# Designing an antibody Fv against a cupin protein

The target is a cupin domain-containing protein from a Euryarchaeota archaeon.

Target sequence: MGAIVRNLPEEPWEKGIGPGIVDKKIMGPNDSNFMLMGLAKMEPGVKSPPHRHRYTQVFYFVDGKGQVVVDGEKHEVGPGSVVRFVHAEEHTVINPGPGPLTLIEVRVLPRGQTVWE

Starting Fv, numbered sequentially along each chain: VH: QVQLVQSGAEVKKPGASVKLSCKASGYNITKYPIHWVRQAPGQSLEWLGWIDFEDGETQYSQKFQDRVTITRDTSARTSYMELSSLRSGDTAVYFCARGFGYGEFSFFDYWGKGTLVTVSS VL: DIQMTQSPDSLAVSLGERATINCKSSQSLLDLWYLIELLAWYQQKPGQPPKVLIYWGSSRYSGVPDRFSASGSGTDFTLTISSLQAADVAVYYCHQSFKEPYTFGQGTKVEIK

Backbone model:
């Protein structure tokens, strides 16, 4: 069987990691041993908890305007903005509103199959 | 800012029921579940269950499922925990706590001061 | 149920010295989607409710001094107080939220030597 085609707007949102955050899995743990990919949406006024991790992560912003704080340094983001984390940078995503903030998240697993000890 | 105010101490006999309250203020209660956790004297913490203010969905520790009921009154911003068929082993301080996320992502960022329940014959 | 075992049960450390508390879970606490450890650390002083120090394995909660840090993965976790202060005398608990019922370690009492 060849390519899989999905229309994400037709699929339900799932509860994300915290209040006001929802997501849709594009590439889940059962789809790949080397990457995870999702679409995330943050409601107006939502701030994600500060978080750091050792795996590489990329955000690609699809819609809305917001802020990413990286190791305490604030950056404005909007459609087409890219943020890449490769050194366990502490980061927070902030949606000041007035509309939703939507982004693609990619999480890169080391060497394909086993991510962590 | 965020406060969880719990009802006062209770003294009960074995076989009775107790209903405790936890009033939440200072945040949007529909976004954060309330968890109930107890601590017997000199012992560790024991999770009883949680409730979502928005839809009233609950989950209970299987150990307590037959005896615990968690409810809410959204307009009063209050969660209630009722424990029935009390026994001396139920003597503990009962805390309510705000969960940050749902399910497995939860951690308890704000706690009530606790309500002492004493069960004695 | 997931068992959470702390070591030591009690610990006496000189003021300004490092305190290390270990926590072991009976199974992995790693969430495979968010790639986070579903483990938190709490501090409890006599007569008070617990206070969260660390969430999701290693993230320091707002207002927690940077002398508190945490690490570990899978089943083995560590809370470190890099320079013990008098205010840090308390009981410390690890806690898993990976699987219901959510469970706590038995606690580690930290005292000044």
């Amino acid at each position: 069987m060849g390519a899989i085609v999905r229309n994400l707007p037709e699929e339900p949102w799932e509860k994300g990691i915290g209040p006001g955050i929802v997501d849709k899995k594009i590439m889940g743990p059962n789809d790949s041993n080397f990457m995870l990919m999702g679409l995330a949406k943050m409601e107006p006024g939502v701030k994600s908890p500060p978080h750091r991790h050792r795996y590489t992560q990329v955000f690609y912003f699809v819609d809305g305007k917001g802020q990413v704080v990286v190791d305490g340094e604030k950056h404005e983001v909007g459609p087409g903005s890219v943020v890449r984390f490769v050194h366990a940078e502490e980061h927070t995503v902030i949606n000041p509103g007035p509309g939703p903030l939507t982004l693609i998240e990619v999480r890169v697993l080391p060497r394909g199959q086993t991510v962590w000890e | 800012q965020v406060q969880l105010v719990q009802s006062g101490a209770e003294v009960k006999k074995p076989g009775a029921s107790v209903k405790l309250s936890c009033k939440a203020s200072g945040y949007n209660i529909t976004k954060y579940p309330i968890h109930w956790v107890r601590q017997a004297p000199g012992q560790s913490l024991e999770w009883l269950g949680w409730i979502d203010f928005e839809d009233g969905e609950t989950q209970y520790s299987q150990k307590f499922q037959d005896r615990v009921t968690i409810t809410r009154d959204t307009s009063a911003r209050t969660s209630y925990m009722e424990l029935s068929s009390l026994r001396s082993g139920d003597t503990a301080v009962y805390f309510c706590a705000r969960g940050f996320g749902y399910g497995e992502f939860s951690f308890f960022d704000y706690w009530g001061k606790g309500t002492l329940v004493t069960v004695s014959s | 149920d997931i068992q959470m075992t702390q070591s030591p049960d009690s610990l006496a450390v000189s003021l300004g010295e490092r305190a290390t508390i270990n926590c072991k879970s009976s199974q992995s606490l790693l969430d495979l989607w968010y790639l986070i450890e579903l483990l938190a650390w709490y501090q409890q002083k006599p007569g008070q409710p617990p206070k969260v120090l660390i969430y999701w394995g290693s993230s320091r909660y707002s207002g927690v001094p940077d002398r508190f840090s945490a690490s570990g993965s899978g089943t083995d976790f560590t809370l470190t107080i890099s320079s013990l202060q008098a205010a840090d005398v308390a009981v410390y608990y690890c806690h898993q939220s990976f699987k219901e019922p959510y469970t706590f370690g038995q606690g580690t009492k930290v005292e000044i030597k």

All structures and binding outcomes here are computer predictions, not measurements.

## Light-chain CDR1 and heavy-chain CDR3

Is light-chain L32E predicted to mature affinity?

Result: No, predicted affinity stays about flat, and the starting design remains the baseline. Leucine packs against target P29 and W116, whereas glutamate keeps only P29. The W116 contact therefore seems dispensable.

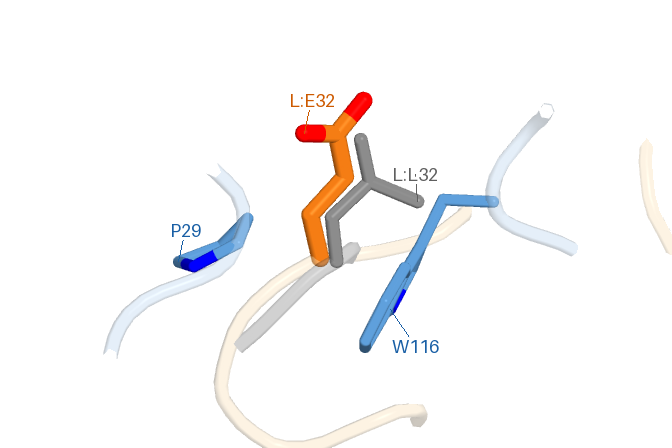
Light-chain L32E beside target P29 and W116, with the old side chain gray, the new one orange and target residues blue. Dashes in these pictures mark polar contacts in a single prediction; the text goes by what most predictions agree on, which may be fewer bonds.

Does heavy-chain D52S + F105I with light-chain Y34R retain, exceed or fall short of the baseline's predicted binding?

Result: It roughly retains it, so the baseline stands. Light-chain Y34 hydrogen-bonds to target I17, D23 and Y55. Arginine gives up those bonds but bonds to the target's K15 backbone, while light-chain W33 picks up D23, possibly compensating. Heavy-chain I105 still packs on target I17, and D52 had little contact to lose.

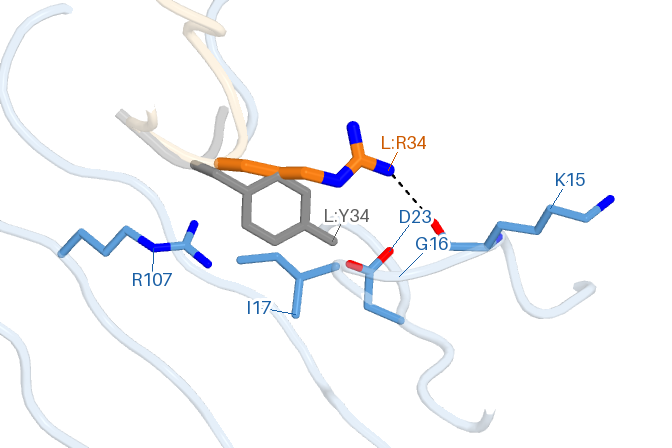
Light-chain Y34R with target K15, G16, I17, D23 and R107.

Could you say whether heavy-chain Y102G is a favourable change?

Result: Yes, it is predicted to be favourable and becomes the baseline. Tyrosine packs against target K15, while glycine makes no steady contact here, so contacts do not explain the gain. Removing the ring may relieve crowding or let CDR3 bend more comfortably.

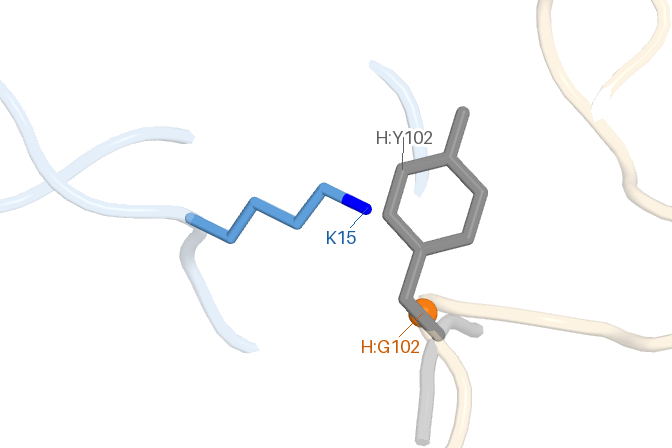
Heavy-chain Y102G beside target K15.

## Around the target's P19 and P49

Plainly, does heavy-chain K31S + G101V with light-chain S59F help or harm predicted binding?

Result: It harms it greatly. Heavy-chain S31 gives up lysine's salt bridge to target E43, and V101 presses on target I17 and G18, which glycine only grazed. Light-chain F59 adds target R52 to its H51 contact, but light-chain W56 loses H51. Crowding is plausible, though no change is isolated.

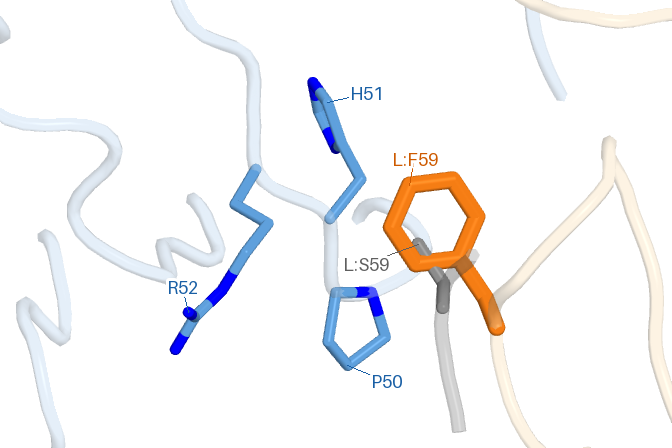
Light-chain S59F with target P50, H51 and R52.

Would heavy-chain F100K with light-chain Y55W be expected to mature affinity?

Result: No, predicted affinity erodes sharply. Heavy-chain K100 keeps target P19 but loses P49. Light-chain W55 still packs on target P49 but, lacking tyrosine's hydroxyl, drops the hydrogen bond to the P50 backbone. Light-chain Y34 also loses its bond to target Y55. Either change could be responsible.

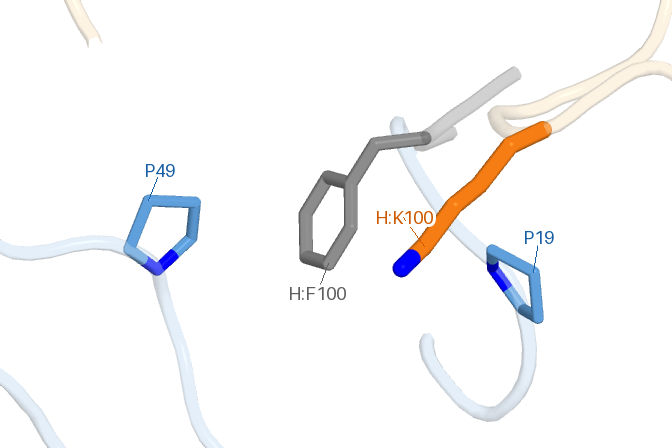
Heavy-chain F100K with target P19 and P49.

Does heavy-chain F100I with light-chain Y34N + I36D retain, exceed or fall short of the baseline's predicted binding?

Result: It falls far short. The mutant cannot be placed reliably on the target, so its contacts are unknown. It removes two rings, one packing on target P19 and P49 and the other on G16 and I17. It also puts a charge at light-chain 36, near the target's hydrophobic I17, which may be costly.

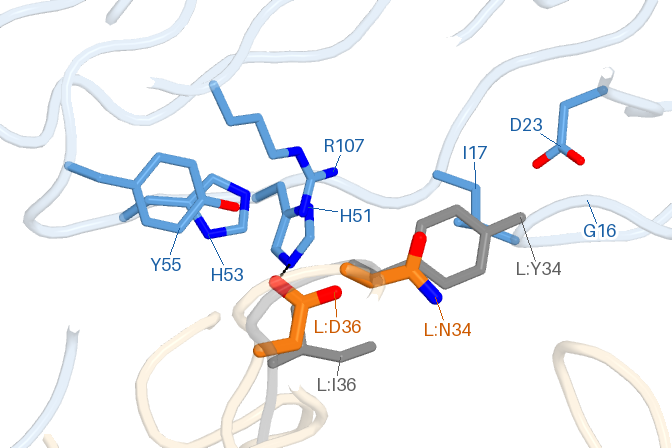
Light-chain Y34N + I36D with target G16, I17, D23, H51, Y55 and R107.

Is heavy-chain F100L with light-chain L30G favourable for binding?

Result: No, it is predicted to be unfavourable. Heavy-chain L100 reaches target P19 but not P49, and light-chain G30 gives up a faint contact with target V115. Thinner packing at P49 or a looser light-chain loop could explain the decline.

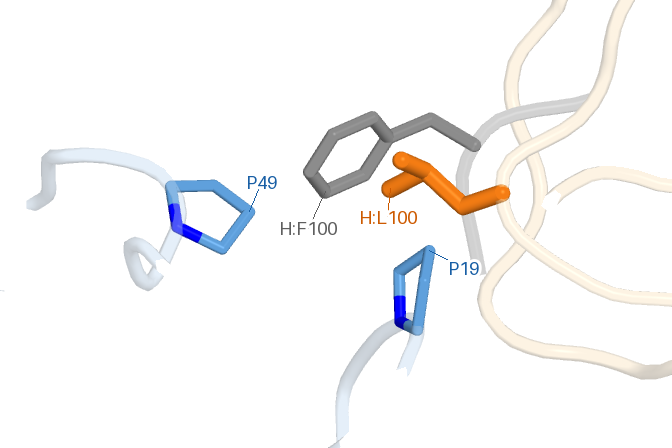
Heavy-chain F100L with target P19 and P49.

## The target's strands and neighbouring loops

Does heavy-chain F107W with light-chain W33Y help or harm predicted binding?

Result: It helps, and this mutant becomes the baseline. Heavy-chain W107 reaches target P49, where the smaller phenylalanine made no steady contact. Light-chain Y33 keeps much of tryptophan's packing, including target K25, L36 and M37, and adds hydrogen bonds to the M37 and G38 backbone. Both gains could contribute, apparently outweighing light-chain Y34's lost bond to target I17.

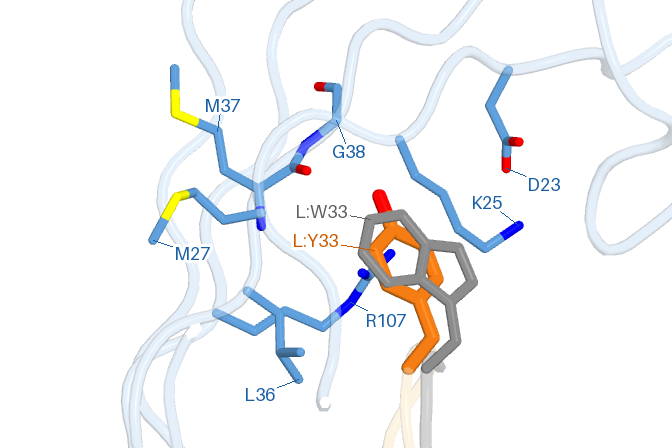
Light-chain W33Y with target K25, L36, M37, G38 and R107.

Would heavy-chain K31L + Y32V count as affinity-maturing?

Result: No, predicted affinity erodes. Leucine forfeits the salt bridge to target E43 and only brushes P19 and G20. Valine still packs on target P19, but offers less surface than tyrosine. The pair seems to give up contact without replacing it.

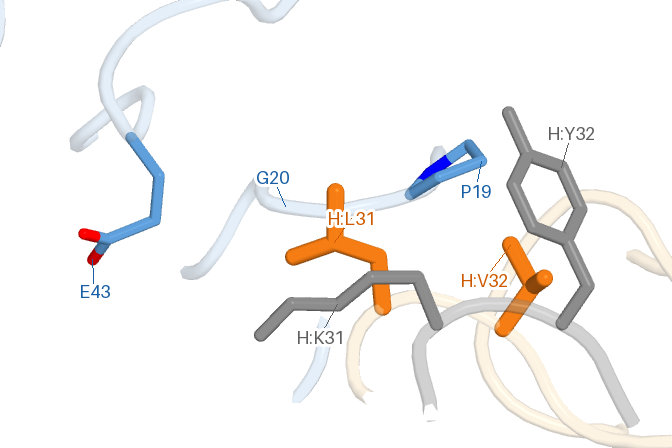
Heavy-chain K31L + Y32V with target P19, G20 and E43.

How does the predicted binding of heavy-chain F100I with light-chain Y34Q compare with the baseline's?

Result: It falls far short. Heavy-chain I100 keeps target P19 but loses G18 and P49. Light-chain Q34 still packs on target I17, but trades hydrogen bonds with D23 and Y55 for one with R107. Both mutants carrying F100I fare badly, yet both also replace light-chain Y34, so the cause stays unresolved.

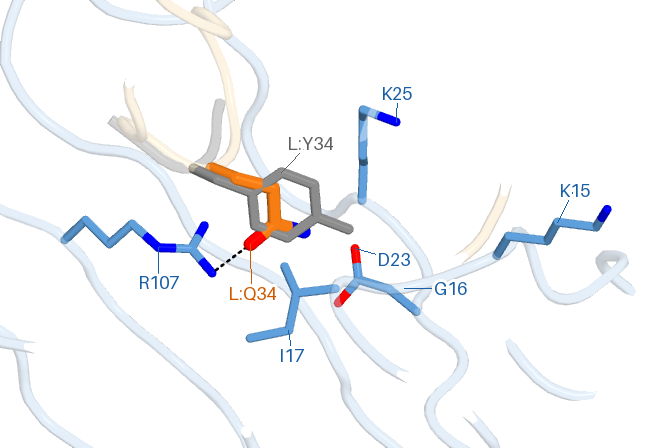
Light-chain Y34Q with target I17, D23 and R107.

Could you say whether light-chain Y55I + S59N is favourable?

Result: No, it is modelled as unfavourable. Isoleucine scarcely reaches target P49 and cannot hydrogen-bond to the P50 backbone. Asparagine gains packing on target H51 and a bond to the R52 backbone, evidently not enough. Both replacements of light-chain Y55 lose the P50 bond, suggesting that it matters.

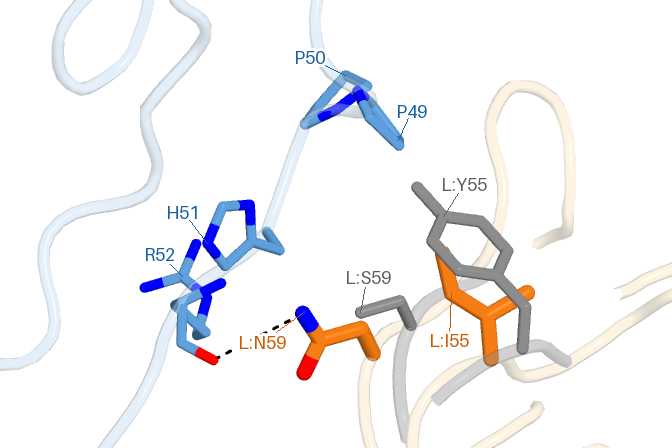
Light-chain Y55I + S59N with target P49, P50, H51 and R52.

## The heavy-chain loops and the target's K15 to G20

Does heavy-chain K31F + F100N with light-chain Y102Q help or harm predicted binding?

Result: It helps, giving a new baseline. Heavy-chain F31 exchanges the salt bridge for broad packing on target P19, G20, E43 and V46. Heavy-chain N100 keeps only P19, so a ring is not essential there. Heavy-chain D52 and D55 gain salt bridges to target K15, while light-chain 102 has no steady contact before or after. The new packing and charge pairs may explain the gain.

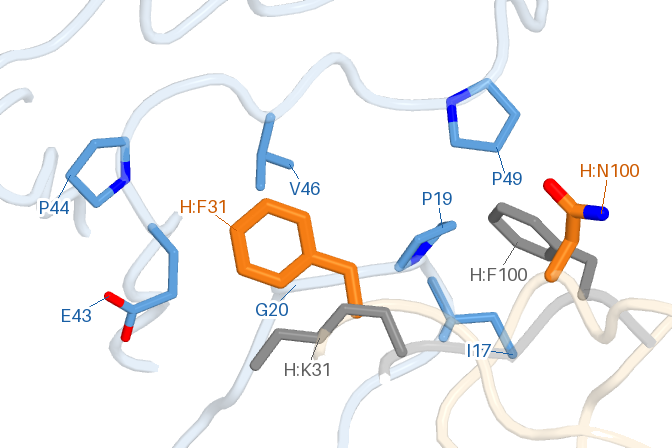
Heavy-chain K31F + F100N with target P19, G20, E43, V46 and P49.

Is heavy-chain N28T + E57K expected to mature affinity?

Result: No, predicted affinity stays about level, and the baseline is kept. Neither residue at 28 holds the target. Reversing the charge at 57 breaks its salt bridge to target K15, and heavy-chain D55 loses its own, but heavy-chain E54 forms one. The acids of CDR2 seem able to cover for one another.

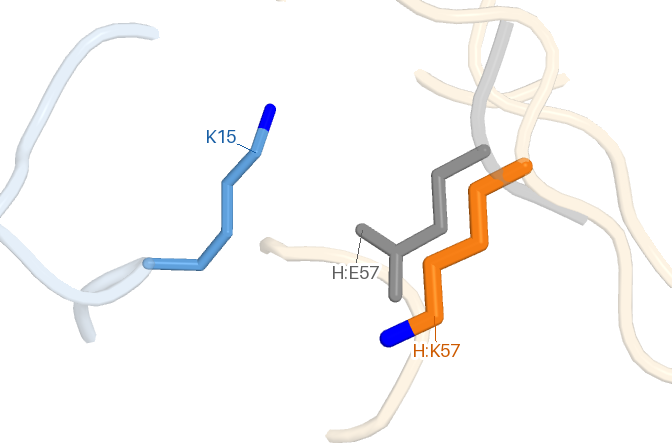
Heavy-chain E57K beside target K15.

Does heavy-chain F31G + N100F + G102Y retain, exceed or fall short of the baseline's predicted binding?

Result: It falls short. G31 loses nearly all of the ring's packing, and Y102 swaps glycine's backbone hydrogen bond with target G16 for packing on K15. F100 regains target G18 and P49 without rescuing the mutant. This fits the earlier preference for glycine at 102, though the loss at 31 may matter too.

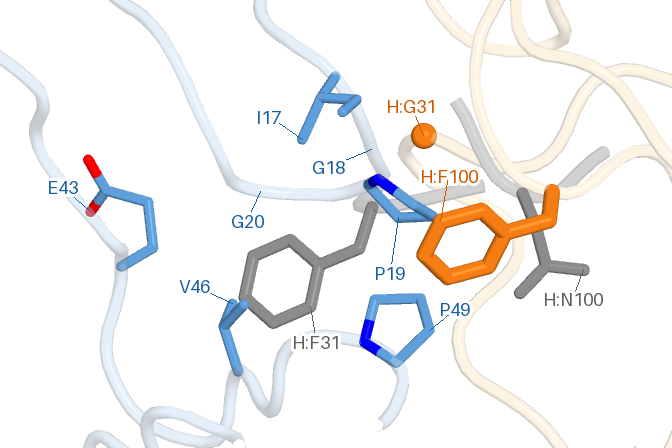
Heavy-chain F31G + N100F with target G18, P19, G20, E43, V46 and P49.

Is heavy-chain F31L + E57K + F105K favourable for binding?

Result: It is predicted to be roughly neutral, and the baseline is kept. L31 only skims the patch that phenylalanine covered, heavy-chain 55 and 57 lose their salt bridges to target K15, and K105 still packs on target I17. The contacts do not explain why so little is lost, which cautions against crediting F31 alone for the earlier gain.

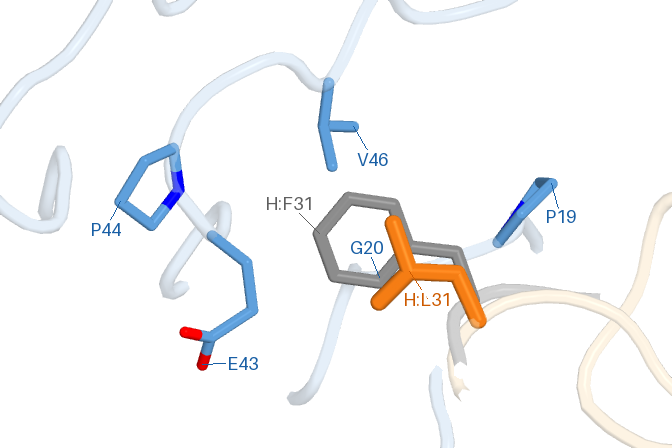
Heavy-chain F31L with target P19, G20, E43 and V46.

## What the target wants from a binder

The best design carries heavy-chain K31F + F100N + Y102G + F107W and light-chain W33Y + Y102Q. It is predicted to bind far better than the start, with a confidently modelled interface.

Final sequence: VH: QVQLVQSGAEVKKPGASVKLSCKASGYNITFYPIHWVRQAPGQSLEWLGWIDFEDGETQYSQKFQDRVTITRDTSARTSYMELSSLRSGDTAVYFCARGNGGGEFSWFDYWGKGTLVTVSS VL: DIQMTQSPDSLAVSLGERATINCKSSQSLLDLYYLIELLAWYQQKPGQPPKVLIYWGSSRYSGVPDRFSASGSGTDFTLTISSLQAADVAVYYCHQSFKEPQTFGQGTKVEIK

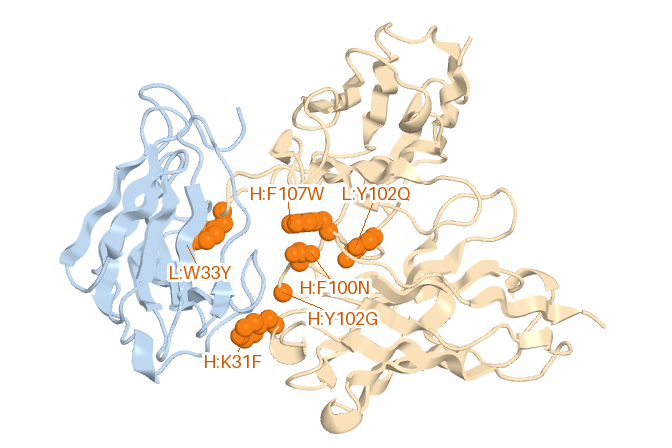
The final complex, with the target pale blue, the binder pale orange and side chains that differ from the start as orange spheres.

The predictions favor rings against the target's prolines: heavy-chain F31 and Y32 at P19, and heavy-chain W107 with light-chain Y55 and W56 at P49. They also favor tyrosines that both pack and hydrogen-bond, with light-chain Y33 reaching the target's M37 and G38 backbone, Y34 reaching D23, and Y55 reaching the P50 backbone. Light-chain L35 adds hydrophobic packing around target L36 and L109.

Glycine at heavy-chain 102 is the only improvement shown in isolation. Acids in heavy-chain CDR2 suit target K15, although E57 appears replaceable. Heavy-chain 105 keeps its contact with target I17 as phenylalanine, isoleucine or lysine, and light-chain 32 tolerates glutamate.

The predictions argue against replacing light-chain Y55, shortening light-chain Y34 to an amide, enlarging heavy-chain G101, or putting lysine, isoleucine or leucine at heavy-chain 100, where asparagine is accommodated. Each warning comes from combined changes, so none is established on its own.